The target is a bacterial protein containing a DUF1330 domain, and the designs tried against it were minibinders of 89 residues.

Target sequence: MSTFVFATAEYTDKAEYNRYVELSTPIFMREGVKVLGNDETAKFSGIDGEKAILLEFRDQAHMRHFFALPDYQAAAKHRDAGAKMRMVTFRRMPAL

Starting binder: DEEEEEEGLGYLRQTGMEPEEAIEEFLENMGVSDAELKLRVLRALLREVDELIEEGDSRALRRYKRALERLRRRVRREYRRELEEEEEQ

In silico complex, binder last:
Amino acid sequence: MSTFVFATAEYTDKAEYNRYVELSTPIFMREGVKVLGNDETAKFSGIDGEKAILLEFRDQAHMRHFFALPDYQAAAKHRDAGAKMRMVTFRRMPAL
Amino acid sequence: DEEEEEEGLGYLRQTGMEPEEAIEEFLENMGVSDAELKLRVLRALLREVDELIEEGDSRALRRYKRALERLRRRVRREYRRELEEEEEQ
């Protein structure tokens, strides 16, 4: 069963966030993570953010593997330096 | 979606697009839309695929590398064109 990550970002230093994008994009491609949304035009109601992000992993094991990768963790330091991030993970409902 | 070979890095396997179009779409989806940023990311991807080929060469990896090289050339032309247009403004 695939696993979603929904995140919001509020930028604090776009140059640092762009460094994260530069370093992390090859990792997303290598690992085959589906980027379902990465949207600065998203409308927020009841929660704060400037950007909405939705990712899909094959399963929870794939998600845990991805976030544990040393090169991803190094890139993620730039993400955290460049944005206030909030994240939630949840499983995909079965298709009808 | 009749592509004969859809192999490459994980997410590219099931697309009806040309490989370089699929790569560019993924870059755009990541927020890599600026030509200069695309070139930096493409350089990193080319280095990574060369490492993978060193570990275990395959026809699929070679095809993926060629797609990255084609995209890099196209983006370099776009970047040069953008610079020329700015100078004309």

The site ran along a helical stretch of the target, from N18 to R30, and through a short loop to the strand residues V35 and N38. It offered nonpolar surface at T25, P26, F28 and M29, flanked by the charges of E22 and R30. The binder approached it mainly with its first two helices.

All structures and binding effects described here were computed, and none has been tested experimentally. Each mutant was made from the best design so far and compared with it, and only edits that improved on it were carried forward. Edits always refer to the binder.

The first mutant, Y11->F, left predicted binding about the same. Y11 sat in a loop and rested against the target's M29, while phenylalanine, which lacks the hydroxyl, found no lasting contact. That touch was apparently worth little, and the tyrosine stayed.

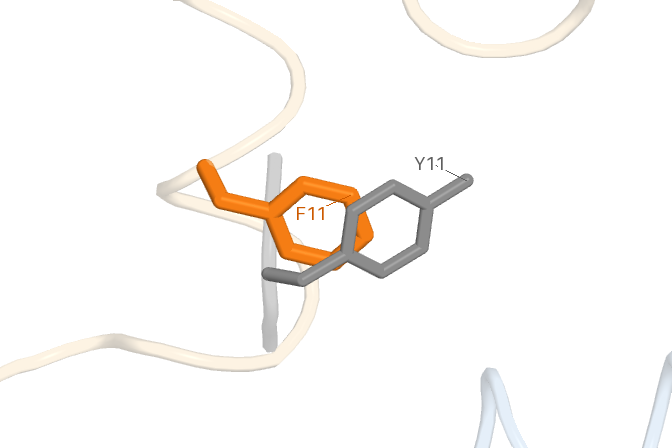
Y11->F, with the old binder overlaid on the new pose, the old side chain gray and the new one orange; target residues, blue in these close-ups, are too distant to appear. Throughout, dashed lines are the polar contacts of just the one model drawn; only those that persist from model to model count as bonds in the text.

L27->K, in helix 1, was predicted to bind far worse. The leucine had only grazed the target's T25 and M29, yet with lysine there was no reliable placement of the binder. A charge may be unwelcome beside this nonpolar patch, or the leucine may support the binder's own fold.

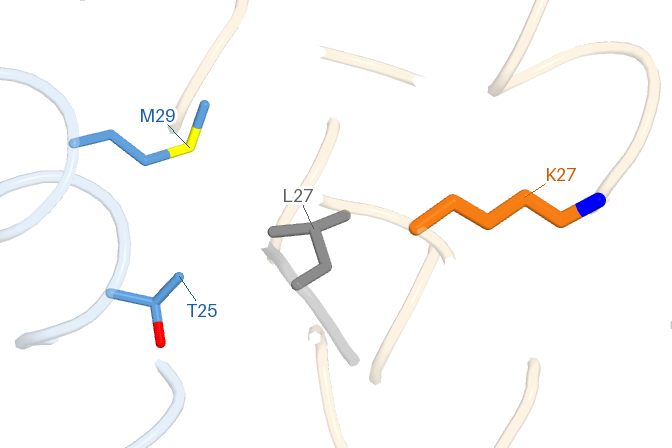
L27->K, with the mutant overlaid on the earlier pose beside the target's T25 and M29.

L39->A, in helix 2, was a predicted gain and became the best design so far. Neither side chain made steady contact with the target, so the effect was probably indirect. The binder's N29 now met the target's V35 and its L37 met the target's N18, while its F26 and M30 left V35. Trimming the leucine may have let the helices settle differently.

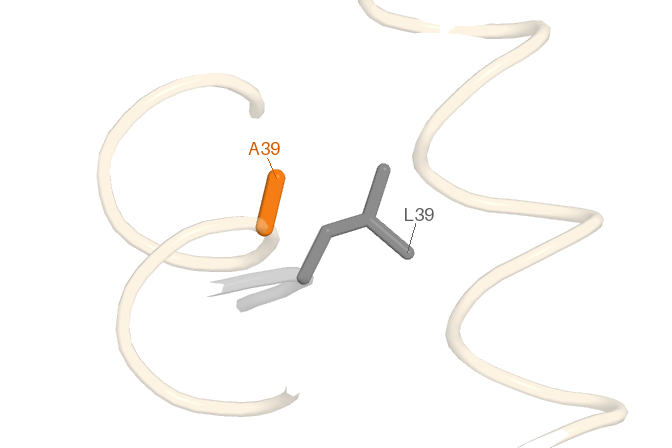
L39->A, with no target residue near enough to be drawn.

The calculation disfavored F26->Y. From helix 1, the phenylalanine had lain against the target's T25, F28 and M29. Tyrosine kept F28 and M29 and hydrogen-bonded to the target backbone at F28 and V33, but it gave up T25, and the binder's L37 left N18. The new bonds may not have repaid the cost of taking a hydroxyl out of water.

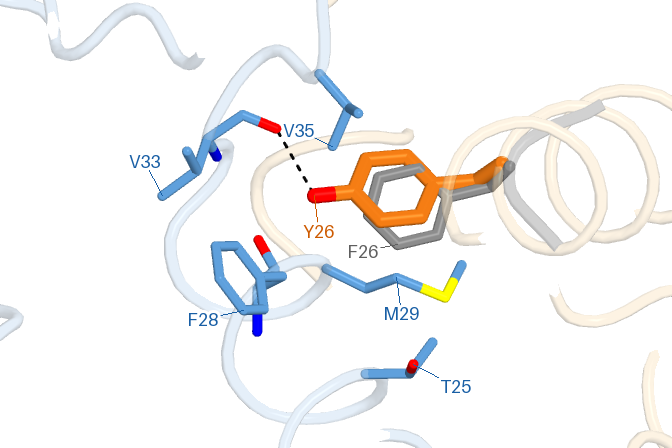
F26->Y near the target's T25, F28, M29, V33 and V35.

M30->L was predicted to destabilize the complex severely. This helix 1 methionine had nestled against the target's T25 and F28 and made a backbone hydrogen bond with N38. The leucine mutant had no dependable pose. Both residues are hydrophobic, which suggests that shape mattered: a slender, flexible chain may fit where a branched one cannot.

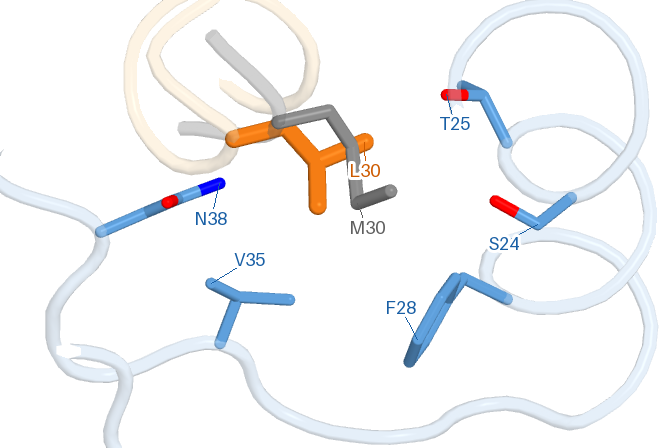
M30->L among the target's S24, T25, F28, V35 and N38.

Together, V32->S and V41->N brought a large predicted loss. V32, in the loop after helix 1, had brushed the target's V21 and T25, and V41, in helix 2, had pressed against E22 and T25. The mutant could not be placed with confidence. Making both positions polar plausibly spoiled the nonpolar cover around T25, though the two effects cannot be separated.

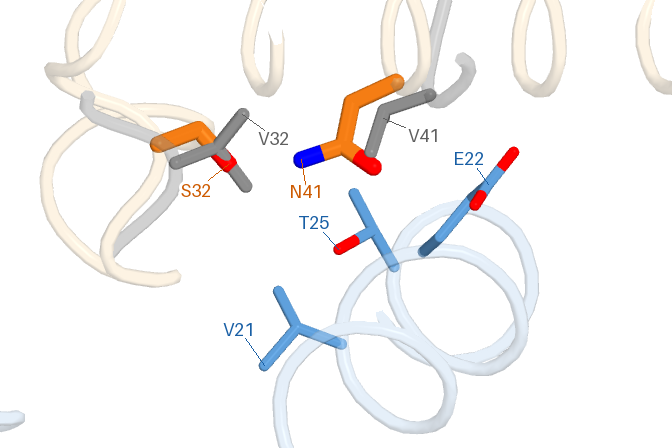
V32->S and V41->N beside the target's V21, E22 and T25.

L27->E was predicted to impair binding. The leucine's light touch on the target's T25 disappeared, and the binder's F26, N29 and M30 lost hold of F28, V35 and T25, respectively. New contacts from the binder's Q14 to K34 and its A44 to P26 evidently did not compensate. With either charge disfavored, position 27 seemed to need its nonpolar character, perhaps to keep helix 1 seated.

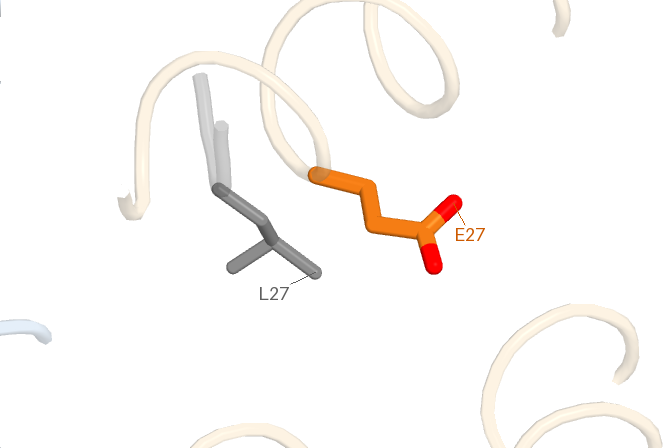
L27->E, with the old binder overlaid on the new pose and no target residue within drawing range.

The mutant combining E48->M and Y64->K was predicted to bind worse. E48, in helix 2, had touched the target's P26 and formed a salt bridge with R30. Methionine touched both and reached M29 too, but could not pair with the arginine's charge. Position 64, in helix 3, had no steady target contact before or after. The lost salt bridge is a plausible cause, although the lysine may have contributed.

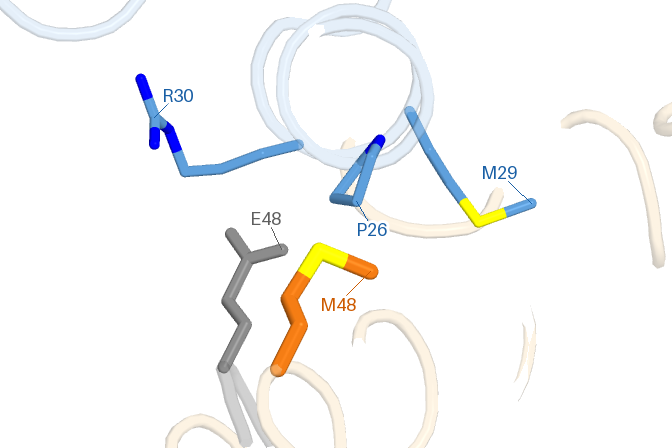
E48->M against the target's P26, M29 and R30.

N29->A was predicted to improve binding greatly, and it became the best design so far. Like asparagine, alanine lay against the target's V35 and kept the backbone hydrogen bond with N38, which needs no particular binder side chain. Helix 2 gained contacts, with A44 meeting the target's P26, L45 meeting T25 and E48 meeting M29. Alanine favors helices and is easier to bury than an amide, so it may have steadied helix 1 and allowed a closer fit.

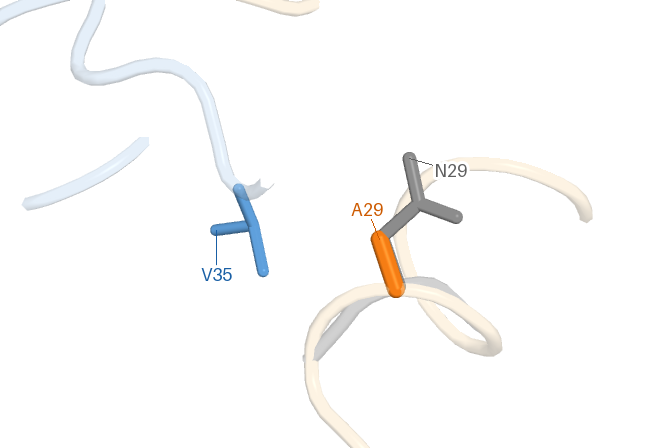
N29->A next to the target's V35.

Pairing F26->I with L45->A was strongly disfavored by the calculation. F26 had covered the target's T25, F28 and M29, but isoleucine reached only M29. L45 had spanned T25, P26 and M29, but alanine reached only P26. The binder's E48 also ended up near the target's like-charged D71. Thinner packing at the center of the site is a likely explanation, though neither edit was tested alone.

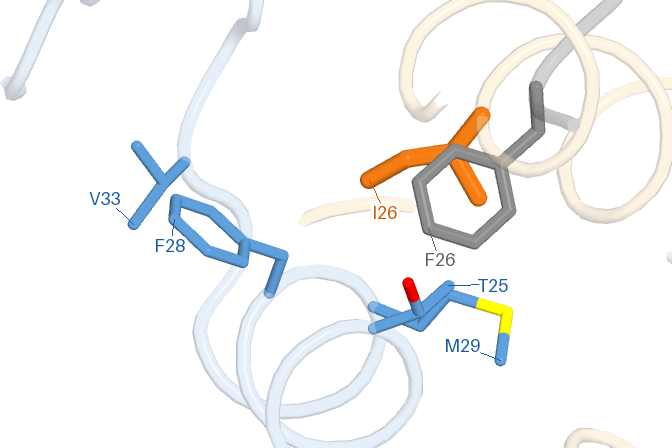
F26->I near the target's T25, F28, M29 and V33.

A large predicted loss followed V32->L. Valine had just skimmed the target's V21, whereas leucine made firmer contact with V21 and T25. Meanwhile the binder's L45 lost T25, and its E48 lost P26 and M29. The larger loop residue may have propped helix 2 away from the target.

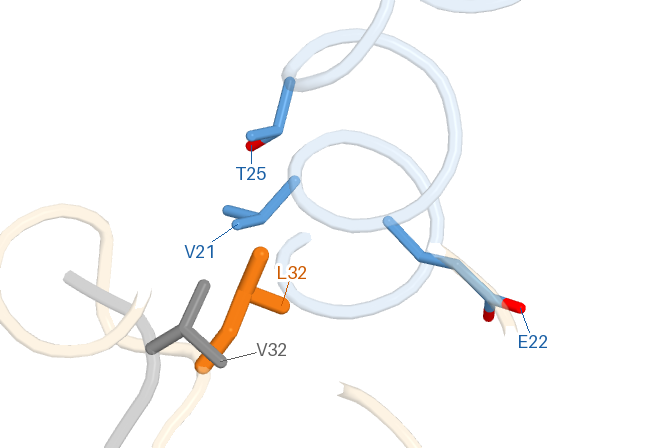
V32->L beside the target's V21, E22 and T25.

A44->L was predicted to destabilize the complex. Alanine had touched only the target's P26, and leucine added E22 and L23. Other contacts were reshuffled, with the binder's L12 leaving M29, L37 moving from N18 to E22, and L45 leaving T25. Here too, extra bulk seemed to improve local contact at the expense of the overall fit.

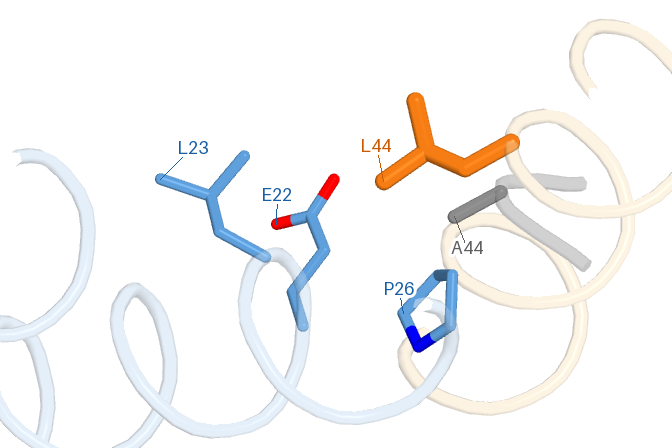
A44->L against the target's E22, L23 and P26.

With F26->L and A35->N, the binder was predicted to bind better, and both edits entered the best design so far. Leucine gave up the target's F28 but held T25 and M29, so an aromatic ring was not required. Position 35, in helix 2, stayed clear of the target with either residue. The contacts do not explain the gain, and it cannot be assigned to one edit.

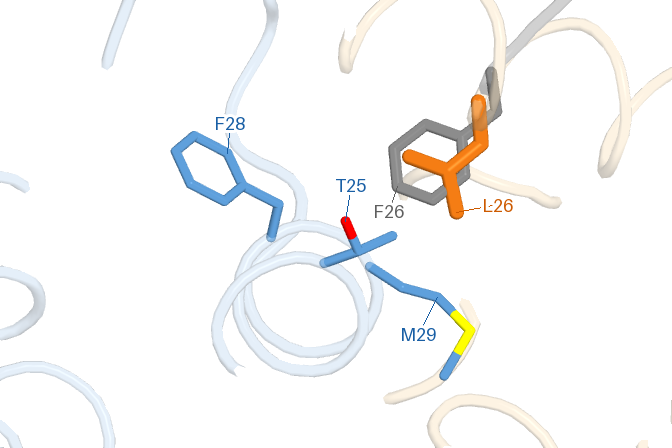
F26->L near the target's T25, F28 and M29.

L45->I made no real difference to predicted binding. Isoleucine lost the target's P26 but still covered T25 and M29, apparently enough for an equally hydrophobic replacement. Leucine was retained.

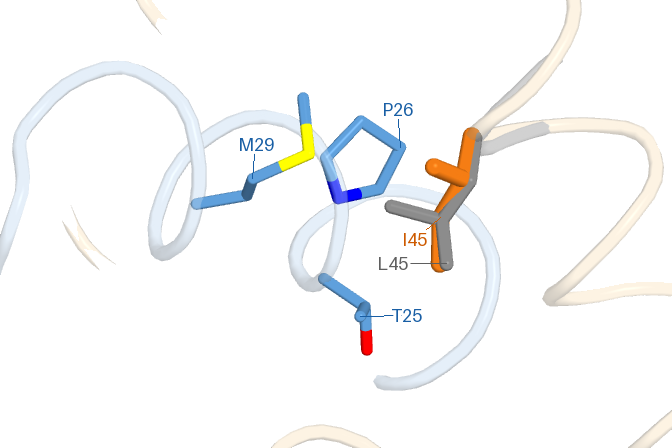
L45->I facing the target's T25, P26 and M29.

G31->D together with L45->H was predicted to impair binding sharply. The loop glycine had lightly touched the target's N38, while aspartate sat near the target's E40, another negative charge. Histidine kept the target's P26 and M29 but lost T25. Repulsion, a less flexible loop or a polar ring on a nonpolar patch could each have contributed.

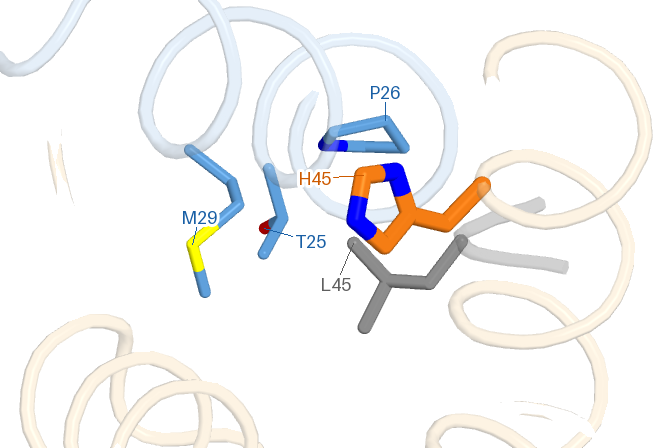
L45->H facing the target's T25, P26 and M29.

For L45->V, the prediction was essentially unchanged. Valine lost the target's T25 but kept P26 and M29, and the binder's V49 joined in against M29. Since histidine had kept the same partners, losing T25 was probably not what hurt that mutant. Leucine again stayed.

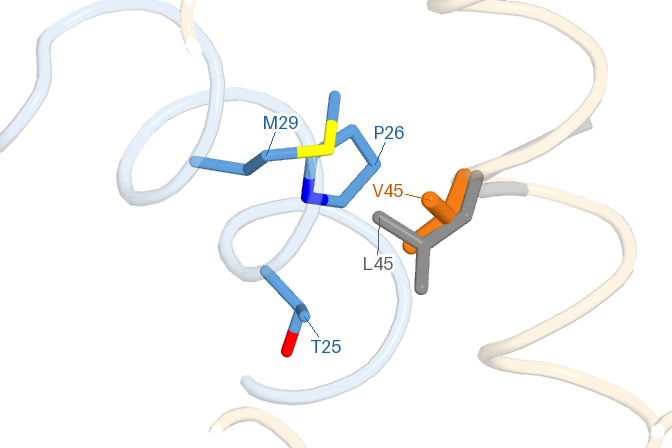
L45->V facing the target's T25, P26 and M29.

The best design overall carried F26->L, N29->A, A35->N and L39->A. It was predicted to bind far better than the starting binder, with a confidently modeled interface.

Final binder: DEEEEEEGLGYLRQTGMEPEEAIEELLEAMGVSDNELKARVLRALLREVDELIEEGDSRALRRYKRALERLRRRVRREYRRELEEEEEQ

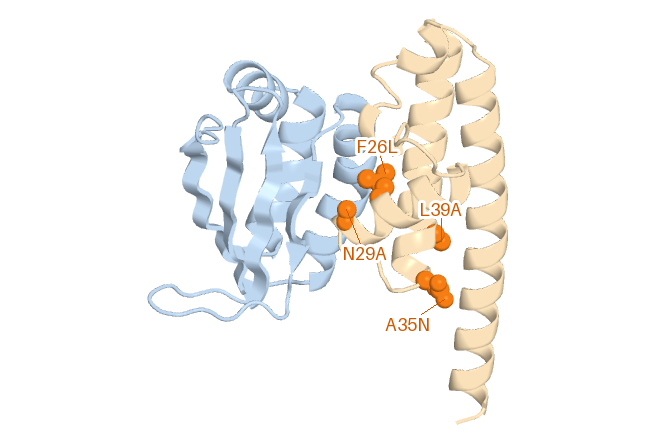
The final complex, with the target pale blue, the binder pale orange and the side chains that differ from the start shown as orange spheres.

For this target, the predictions favor closely fitted nonpolar side chains over its T25, P26, F28 and M29. On the binder's helix 1, that means leucine at 26 (favored alongside N35), leucine at 27, alanine at 29 and methionine at 30, with the backbone at 29 and 30 bonding to the target's N38. On helix 2, it means valine at 41, alanine at 44 and a medium aliphatic residue at 45, where leucine, isoleucine and valine fared alike. Alanine is also preferred at 39, away from the target. At the rim, the modeled interface pairs the binder's R40 with the target's E22 and its E48 with R30.

The predictions argue against a charge at 27, tyrosine at 26, and leucine at 30, 32 or 44. Less certainly, because the edits came in pairs, they disfavor isoleucine at 26, aspartate at 31, polar residues at 32, 41 or 45, alanine at 45 and removing the charge at 48. Added contacts at one position were a poor guide, and the largest predicted gain came from making a side chain smaller.